# Mutating a minibinder against a PPC domain-containing protein

The target was a PPC domain-containing protein from unclassified Candidatus Peregrinibacteria.

Target sequence: MKIKKIGSRLMIKLEKGDEIISCVKQACVDEGIKLASLTGIGATGDVKIGSMDPITGIYASRTFTGMLEIASLKGNITMLDGEPYPHLHIVIGDEDHKAYAGHLIEARINVACEIVMEIIEGEITRSFDKSVQARTWDL

Starting minibinder: GRRLTVTLEIQVFNFDDDDDDEDAFENAPTIYIDNYDPSKPSTVVAPPKMTPLQREYIERRFNVKLV

Backbone model:
Amino acid sequence: MKIKKIGSRLMIKLEKGDEIISCVKQACVDEGIKLASLTGIGATGDVKIGSMDPITGIYASRTFTGMLEIASLKGNITMLDGEPYPHLHIVIGDEDHKAYAGHLIEARINVACEIVMEIIEGEITRSFDKSVQARTWDL
Amino acid sequence: GRRLTVTLEIQVFNFDDDDDDEDAFENAPTIYIDNYDPSKPSTVVAPPKMTPLQREYIERRFNVKLV
């Protein structure tokens, strides 16, 4: 992973073998980032996405393995238990141009992933909200 | 090959169990389907203590038969 700060932005280049969630978290720790939004594009060989149905309590996740484009990587950085917490959603495309979208659990880069992080001054924390069975912003 | 492969994982959480709620996420029974293709039926062994609503949801949503 290589990073460069330009004004209020952190430019992040993920390299082959880098895992998106852990690398983004580490970049935030290294740069003292507590609050940000981010977007990115790239290519990946392994992506896990998931969803919860709060009515049934069924959590389903899918691991996609192959040649995949990252058409959209979007999300935010907030604080959870004193650490930067990446909350990211992804859209991936396969070789037949089919798209798959969801909450990003993990993804490993096989070529590159290019991320622009917009750094925001301030802090937002998260807590578990039982009504939706998810960690949401404390506003 | 270079073909896309998909592994489906289905975790069953029971939020109504009083004593197991704090461990429910990490210890939930899990169904694994390798080479998942939603256009083809999959037959899998049902985890224990599944409610009728959970069974119906899984079978319809993922084209699965629980045995």

All structures and binding effects here were computed rather than measured, and the predictions may be mistaken.

## The paired strand and the second helix

The first mutant combined E9Q, in the binder's first strand, with Q54L, in its second helix, and the modelled interface deteriorated. Gln9 kept the backbone pairing with target Ser61, but the salt bridge to target Lys48 became a hydrogen bond. Leu54, with no polar side chain, lost the hydrogen bond to target Thr56's backbone, and some nearby packing disappeared. Either mutation could have been responsible.

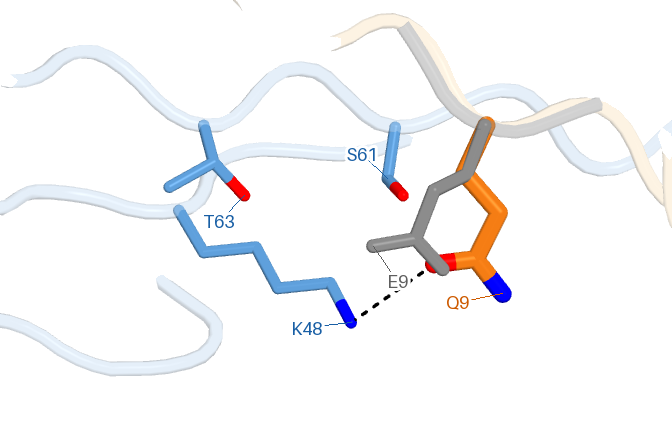
E9Q near target Lys48, Ser61 and Thr63, with the old side chain in gray, the new one in orange and target residues in blue. The close-ups each come from a single predicted structure, whose polar contacts are dashed; a bond that most other predictions lack is treated as absent in the text.

Y36L/Q54D, also made from the starting design, was far inferior by the score. The binder's loop residue Tyr36 had only grazed target Arg62, whereas Gln54 had rested against target Thr56 and Ile58. A shorter, charged aspartate may suit that spot poorly, but the mutant could not be placed reliably on the target.

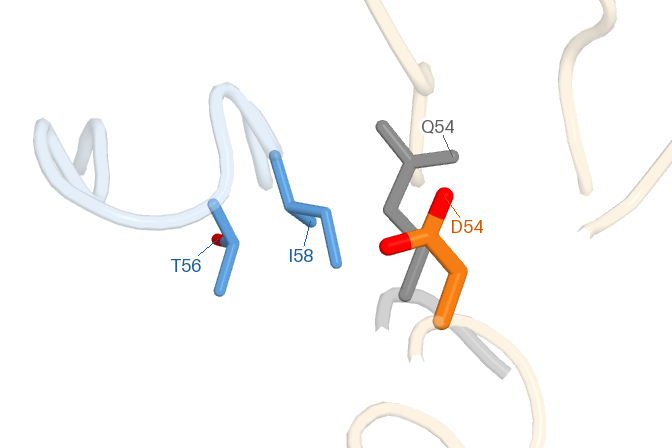
Q54D beside target Thr56 and Ile58.

## The loop after the first strand

With F13I/Y36R/L53A, the modelled interface deteriorated sharply. In the loop after the binder's first strand, Ile13 still met target Met52 and Gly57 but lost phenylalanine's packing on target Tyr59. Arg36 found no lasting partner, and Ala53, in the second helix, gave up leucine's contact with target Thr56. New packing elsewhere evidently did not compensate.

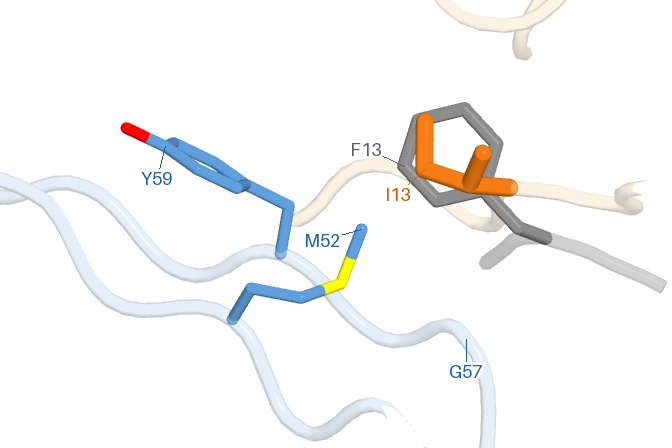
F13I among target Met52, Gly57 and Tyr59.

Further along that loop, F15L/D19A improved the modelled interface and became the parent sequence, the basis for subsequent mutants. Phe15 had touched target Met52, Gly57 and Gln133; Leu15 exchanged Met52 for target Ile55 and Thr56. Ala19 settled against target Phe128, where aspartate had made no stable contact. Both changes plausibly matched nonpolar side chains to nonpolar surface, though their contributions were not separated.

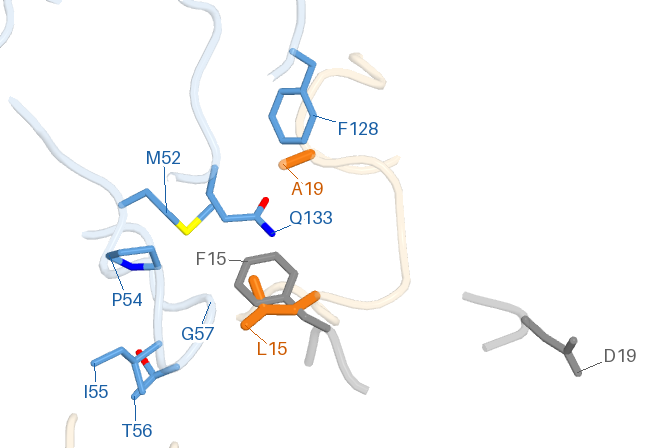
F15L/D19A with target Met52, Pro54 through Gly57, Phe128 and Gln133.

D18E/D20L, in the same loop, was superior by the score and was carried forward too. The contacts did not explain why. Glu18 lost aspartate's faint contact with target Phe128, Ala19 came away from that ring, and Leu20 only brushed it and target Met52, Gln133 and Arg135, whereas Asp20 had packed against Phe128. Removing a charge from this acidic loop may have helped.

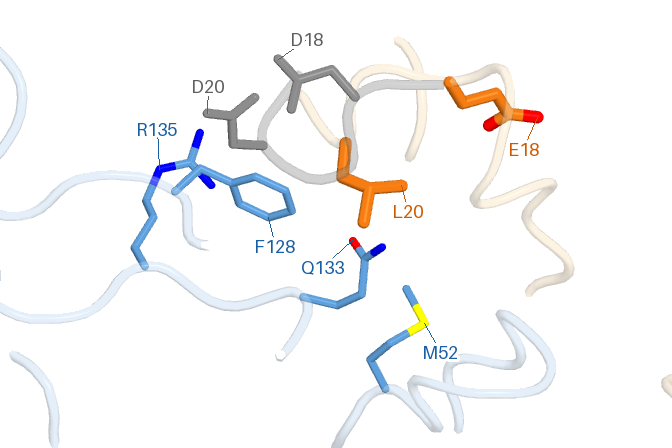
D18E/D20L near target Met52, Phe128, Gln133 and Arg135.

## The ends of the strand and the first helix

The loop mutations L4P/D21L proved inferior to the new parent sequence by the score. Just ahead of the binder's first strand, Pro4 touched the same target residues as leucine had: Phe64, Leu68, Asp94 and Tyr100. Binder position 21 had no consistent partner before or after. The contacts left the decline unexplained, although proline's rigid backbone was a possible cause.

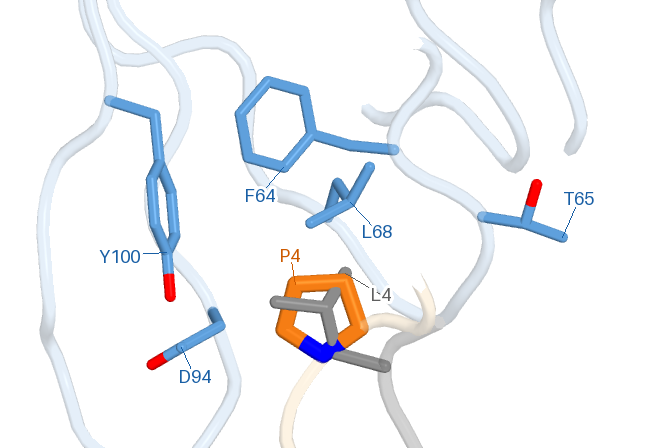
L4P among target Phe64, Thr65, Leu68, Asp94 and Tyr100.

T5K/F25I/E56A altered the first strand and both helices, and the modelled interface deteriorated. Lys5 preserved the backbone hydrogen bond to target Thr65, and binder position 56 stayed out of the interface. The visible loss was in the first helix, where Phe25 had leaned on target Tyr59 and the smaller Ile25 held no steady contact.

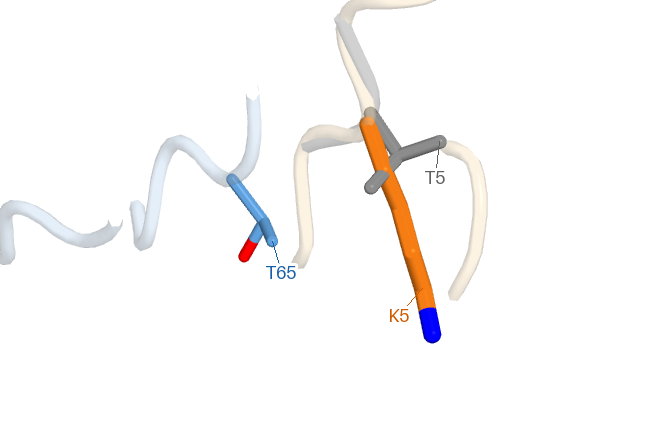
T5K opposite target Thr65.

Q11H/F13L/F25I put the same helix mutation in different company, and the modelled interface improved. His11 kept the strand's backbone bond to target Tyr59 and added packing against that residue. Leu13 left Tyr59 and lay against target Met52 and Gly57, while Ile25 now reached both Met52 and Tyr59. In the binder's loop, Ala19 regained target Phe128, and Leu20 gained packing and a backbone hydrogen bond with target Gln133.

Histidine's ring may have made up for the departing phenylalanines, which would help explain why the earlier mutants at binder positions 13 and 25 fared differently. No mutant isolated that effect, and all three mutations entered the parent sequence.

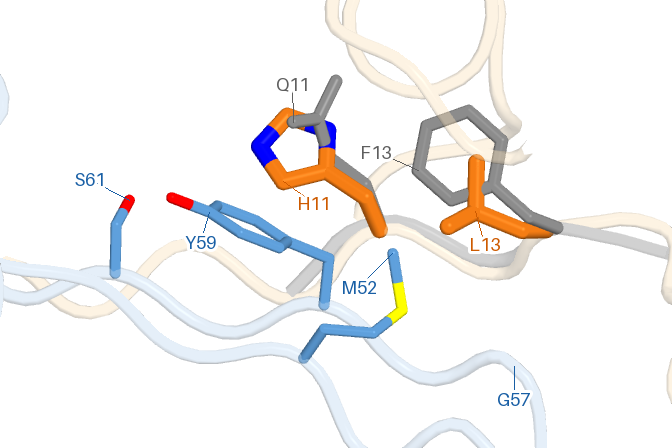
Q11H/F13L with target Met52, Gly57, Tyr59 and Ser61.

## The Arg135 and Arg62 surfaces of the target

L20D/Y57F came out inferior by the score. In the second helix, Phe57 retained tyrosine's contacts with target Asp53, Thr56 and Ile58. The loop changed more: Asp20 abandoned leucine's partners, target Met52 and Gln133, for target Phe128 and Arg135. Binder Asp20 and Glu18 both formed salt bridges with that arginine, while binder Glu22 lost its own. The new charge pairs may have been worth less than the arrangement they displaced.

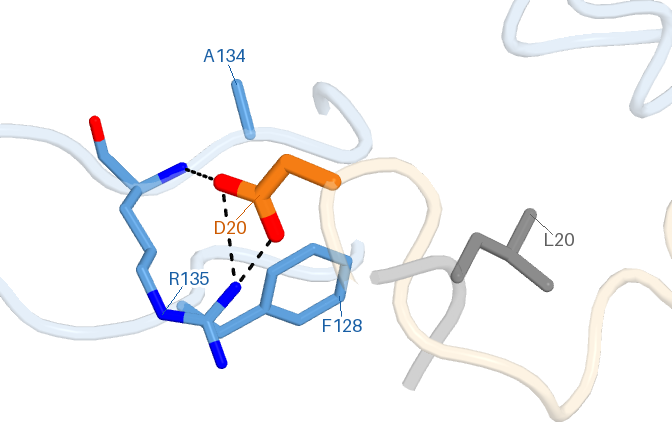
L20D near target Phe128, Ala134 and Arg135, with the old binder laid onto the new pose.

Under V6L/E18A, the modelled interface deteriorated. The strand's Leu6 packed against target Arg62 and Phe64 as valine had, and binder position 18 remained at the fringe of target Phe128 and Lys130. Valine's preference for strands may have mattered, as may indirect losses: binder Leu20's hydrogen bond to target Gln133 and binder Ile25's packing on target Met52.

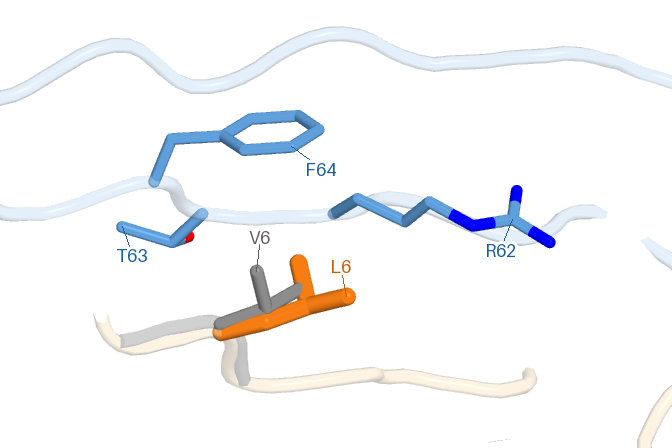
V6L alongside target Arg62, Thr63 and Phe64.

E22A/R61A removed a charge from each binder helix and was inferior by the score. Losing Arg61 took a positive charge away from target Arg62, which should have eased repulsion. However, Ala22 could not replace glutamate's salt bridge to target Arg135, and binder Ala19, Leu20 and Ile25 each shed an interaction. Those losses probably outweighed any relief.

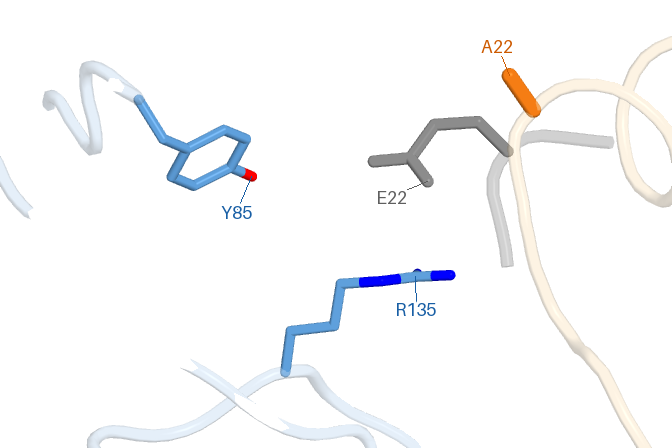
E22A near target Tyr85 and Arg135.

## Around target Ile58

T5Q/I10E/H11F, all in the first strand, made the modelled interface deteriorate severely. Binder Thr5 and His11 had paired with the backbone of target Thr65 and Tyr59, while Ile10 had lightly touched target Ile58 and Tyr59. No dependable binding arrangement emerged for the mutant. Putting a charge at hydrophobic position 10 might have disturbed the binder's fold, but that remained a guess.

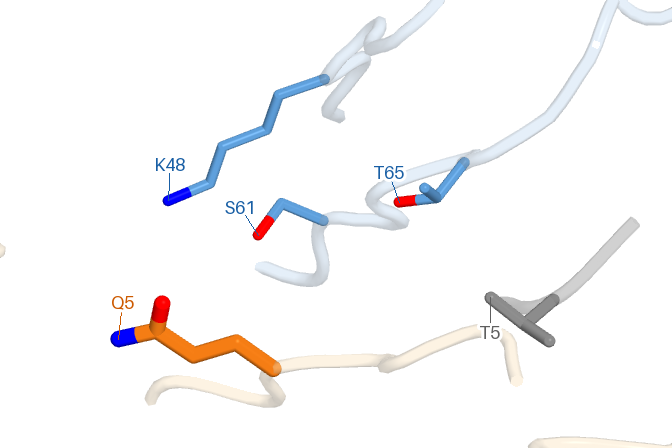
T5Q with target Lys48, Ser61 and Thr65, the mutant laid onto the earlier design's pose.

In the second helix, L53A/F62I was inferior to the parent sequence by the score. Leu53 had sat against target Thr56, and Phe62 against target Ala60. Their smaller replacements made only glancing contacts, suggesting that this helix needed bulky side chains to reach the target.

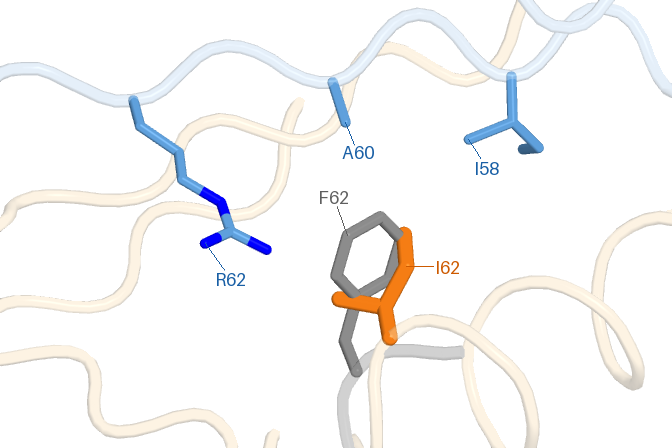
F62I facing target Ile58, Ala60 and Arg62.

## Loop contacts and charge pairs

The loop mutant L15Y/E18Y/A19G was inferior by a wide margin in the score. Tyr15 kept target Ile55 but lost leucine's packing on target Thr56 and Gly57, while Tyr18 and Gly19 only skimmed target Phe128. Binder Glu22's salt bridge and Leu20's bond to target Gln133 also vanished, with Leu20 bonding to target Arg135 instead. Bulky rings and a flexible glycine may together have reshaped the loop.

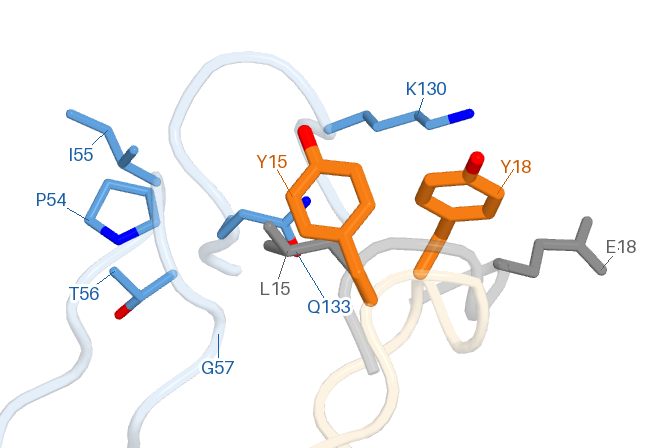
L15Y/E18Y with target Pro54 through Gly57, Lys130 and Gln133.

E9K/E22V replaced glutamates in the first strand and first helix, and the modelled interface deteriorated greatly. Lys9 maintained the backbone pairing with target Ser61 but put a positive charge beside target Lys48, turning attraction into likely repulsion. Val22 lost the salt bridge to target Arg135. The result agreed with the earlier mutants that removed either glutamate.

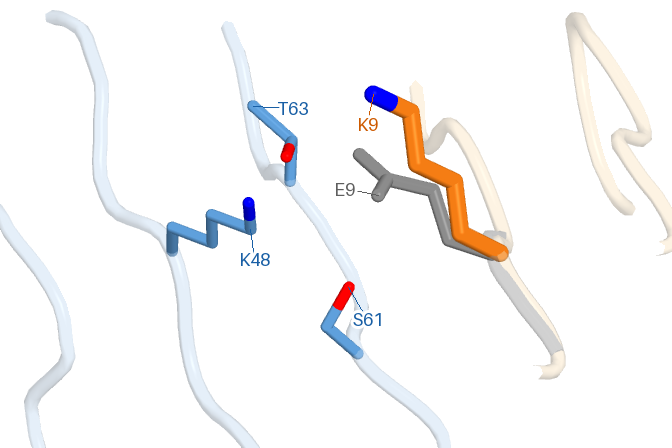
E9K next to target Lys48, Ser61 and Thr63.

L20D/T43I paired the loop aspartate with a mutation in the binder's third strand and was inferior by the score. Neither residue at position 43 engaged the target. Asp20 again bridged to target Arg135 as binder Glu22 lost that partner, and leucine's contacts with target Met52 and Gln133 were gone. Seeing this pattern with different companion mutations pointed to L20D as the likely cause.

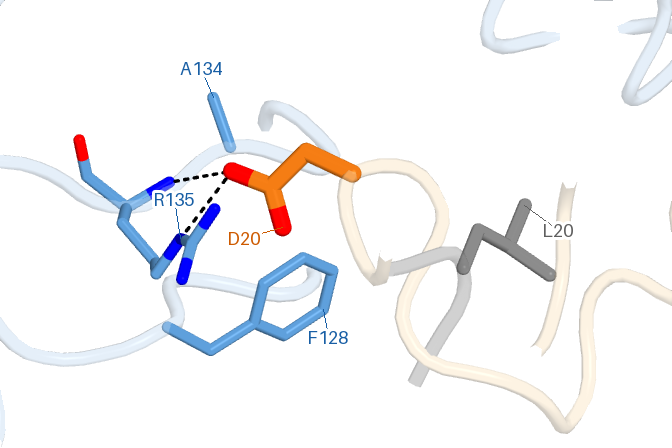
L20D beside target Phe128, Ala134 and Arg135, with the old binder superimposed on the new pose.

With R3V/L8I, the modelled interface deteriorated. Arg3, in the binder's N-terminal loop, had formed a salt bridge with target Glu95, whereas Val3 scarcely reached target Thr65 and Gly66. Yet binder Arg2 took over the bridge, and the strand's Ile8 packed on target Arg62 more fully than leucine had, so the contacts offered no clear explanation.

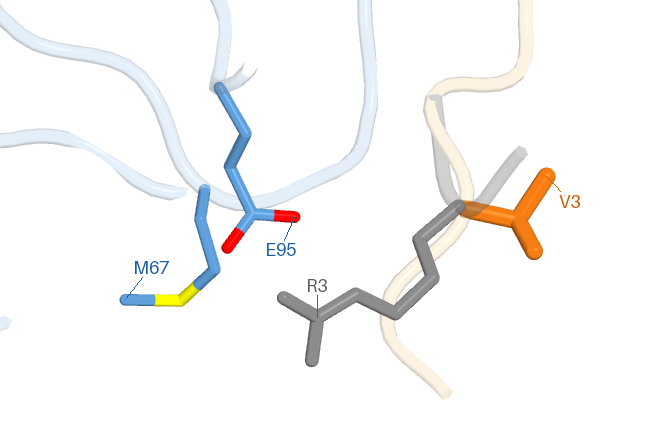
R3V near target Met67 and Glu95.

## The interface as a whole

The best design carried Q11H/F13L/F15L/D18E/D19A/D20L/F25I. It was far superior to the start by the score, and its interface was predicted with confidence.

Final sequence: GRRLTVTLEIHVLNLDDEALDEDAIENAPTIYIDNYDPSKPSTVVAPPKMTPLQREYIERRFNVKLV

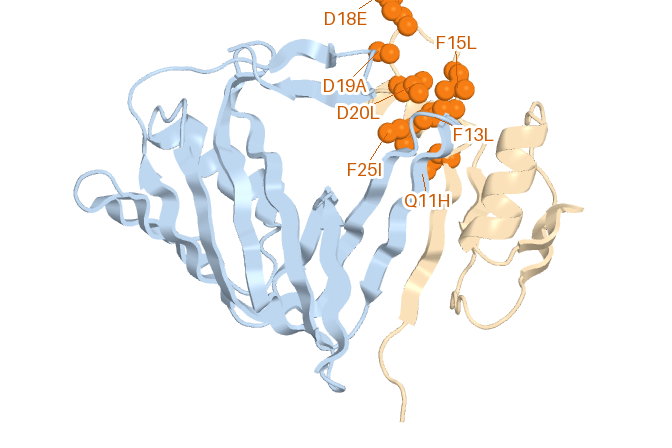
The final complex, with the target in pale blue, the binder in pale orange and side chains that differ from the start as orange spheres.

The predictions favored a binder that paired its backbone with the target's, through binder positions 5, 7, 9, 11 and 13 along target Thr65 back to Gly57. Nonpolar side chains accompanied that pairing: binder Leu4 and Val6 on target Phe64, and binder Val12 on target Ile58. From the second helix, bulky Leu53, Tyr57, Ile58 and Phe62 covered the target surface around Thr56, Ile58 and Ala60, with Gln54 supplying a hydrogen bond.

Around target Met52, Tyr59 and Phe128, the favored combination was histidine at binder position 11, leucines at 13, 15 and 20, alanine at 19 and isoleucine at 25. These were introduced in groups, so their individual worth remained uncertain. Complementary charges completed the site, with binder Glu9 facing target Lys48, Glu22 facing target Arg135 and Arg3 facing target Glu95.

The predictions disfavored mutants that removed or reversed those charges, shrank the second helix's contact residues, put tyrosines and glycine into the loop, or placed an acid at binder position 10 or 20. On this target, an extra salt bridge appeared to be a poor trade when it displaced existing packing and another charge pair.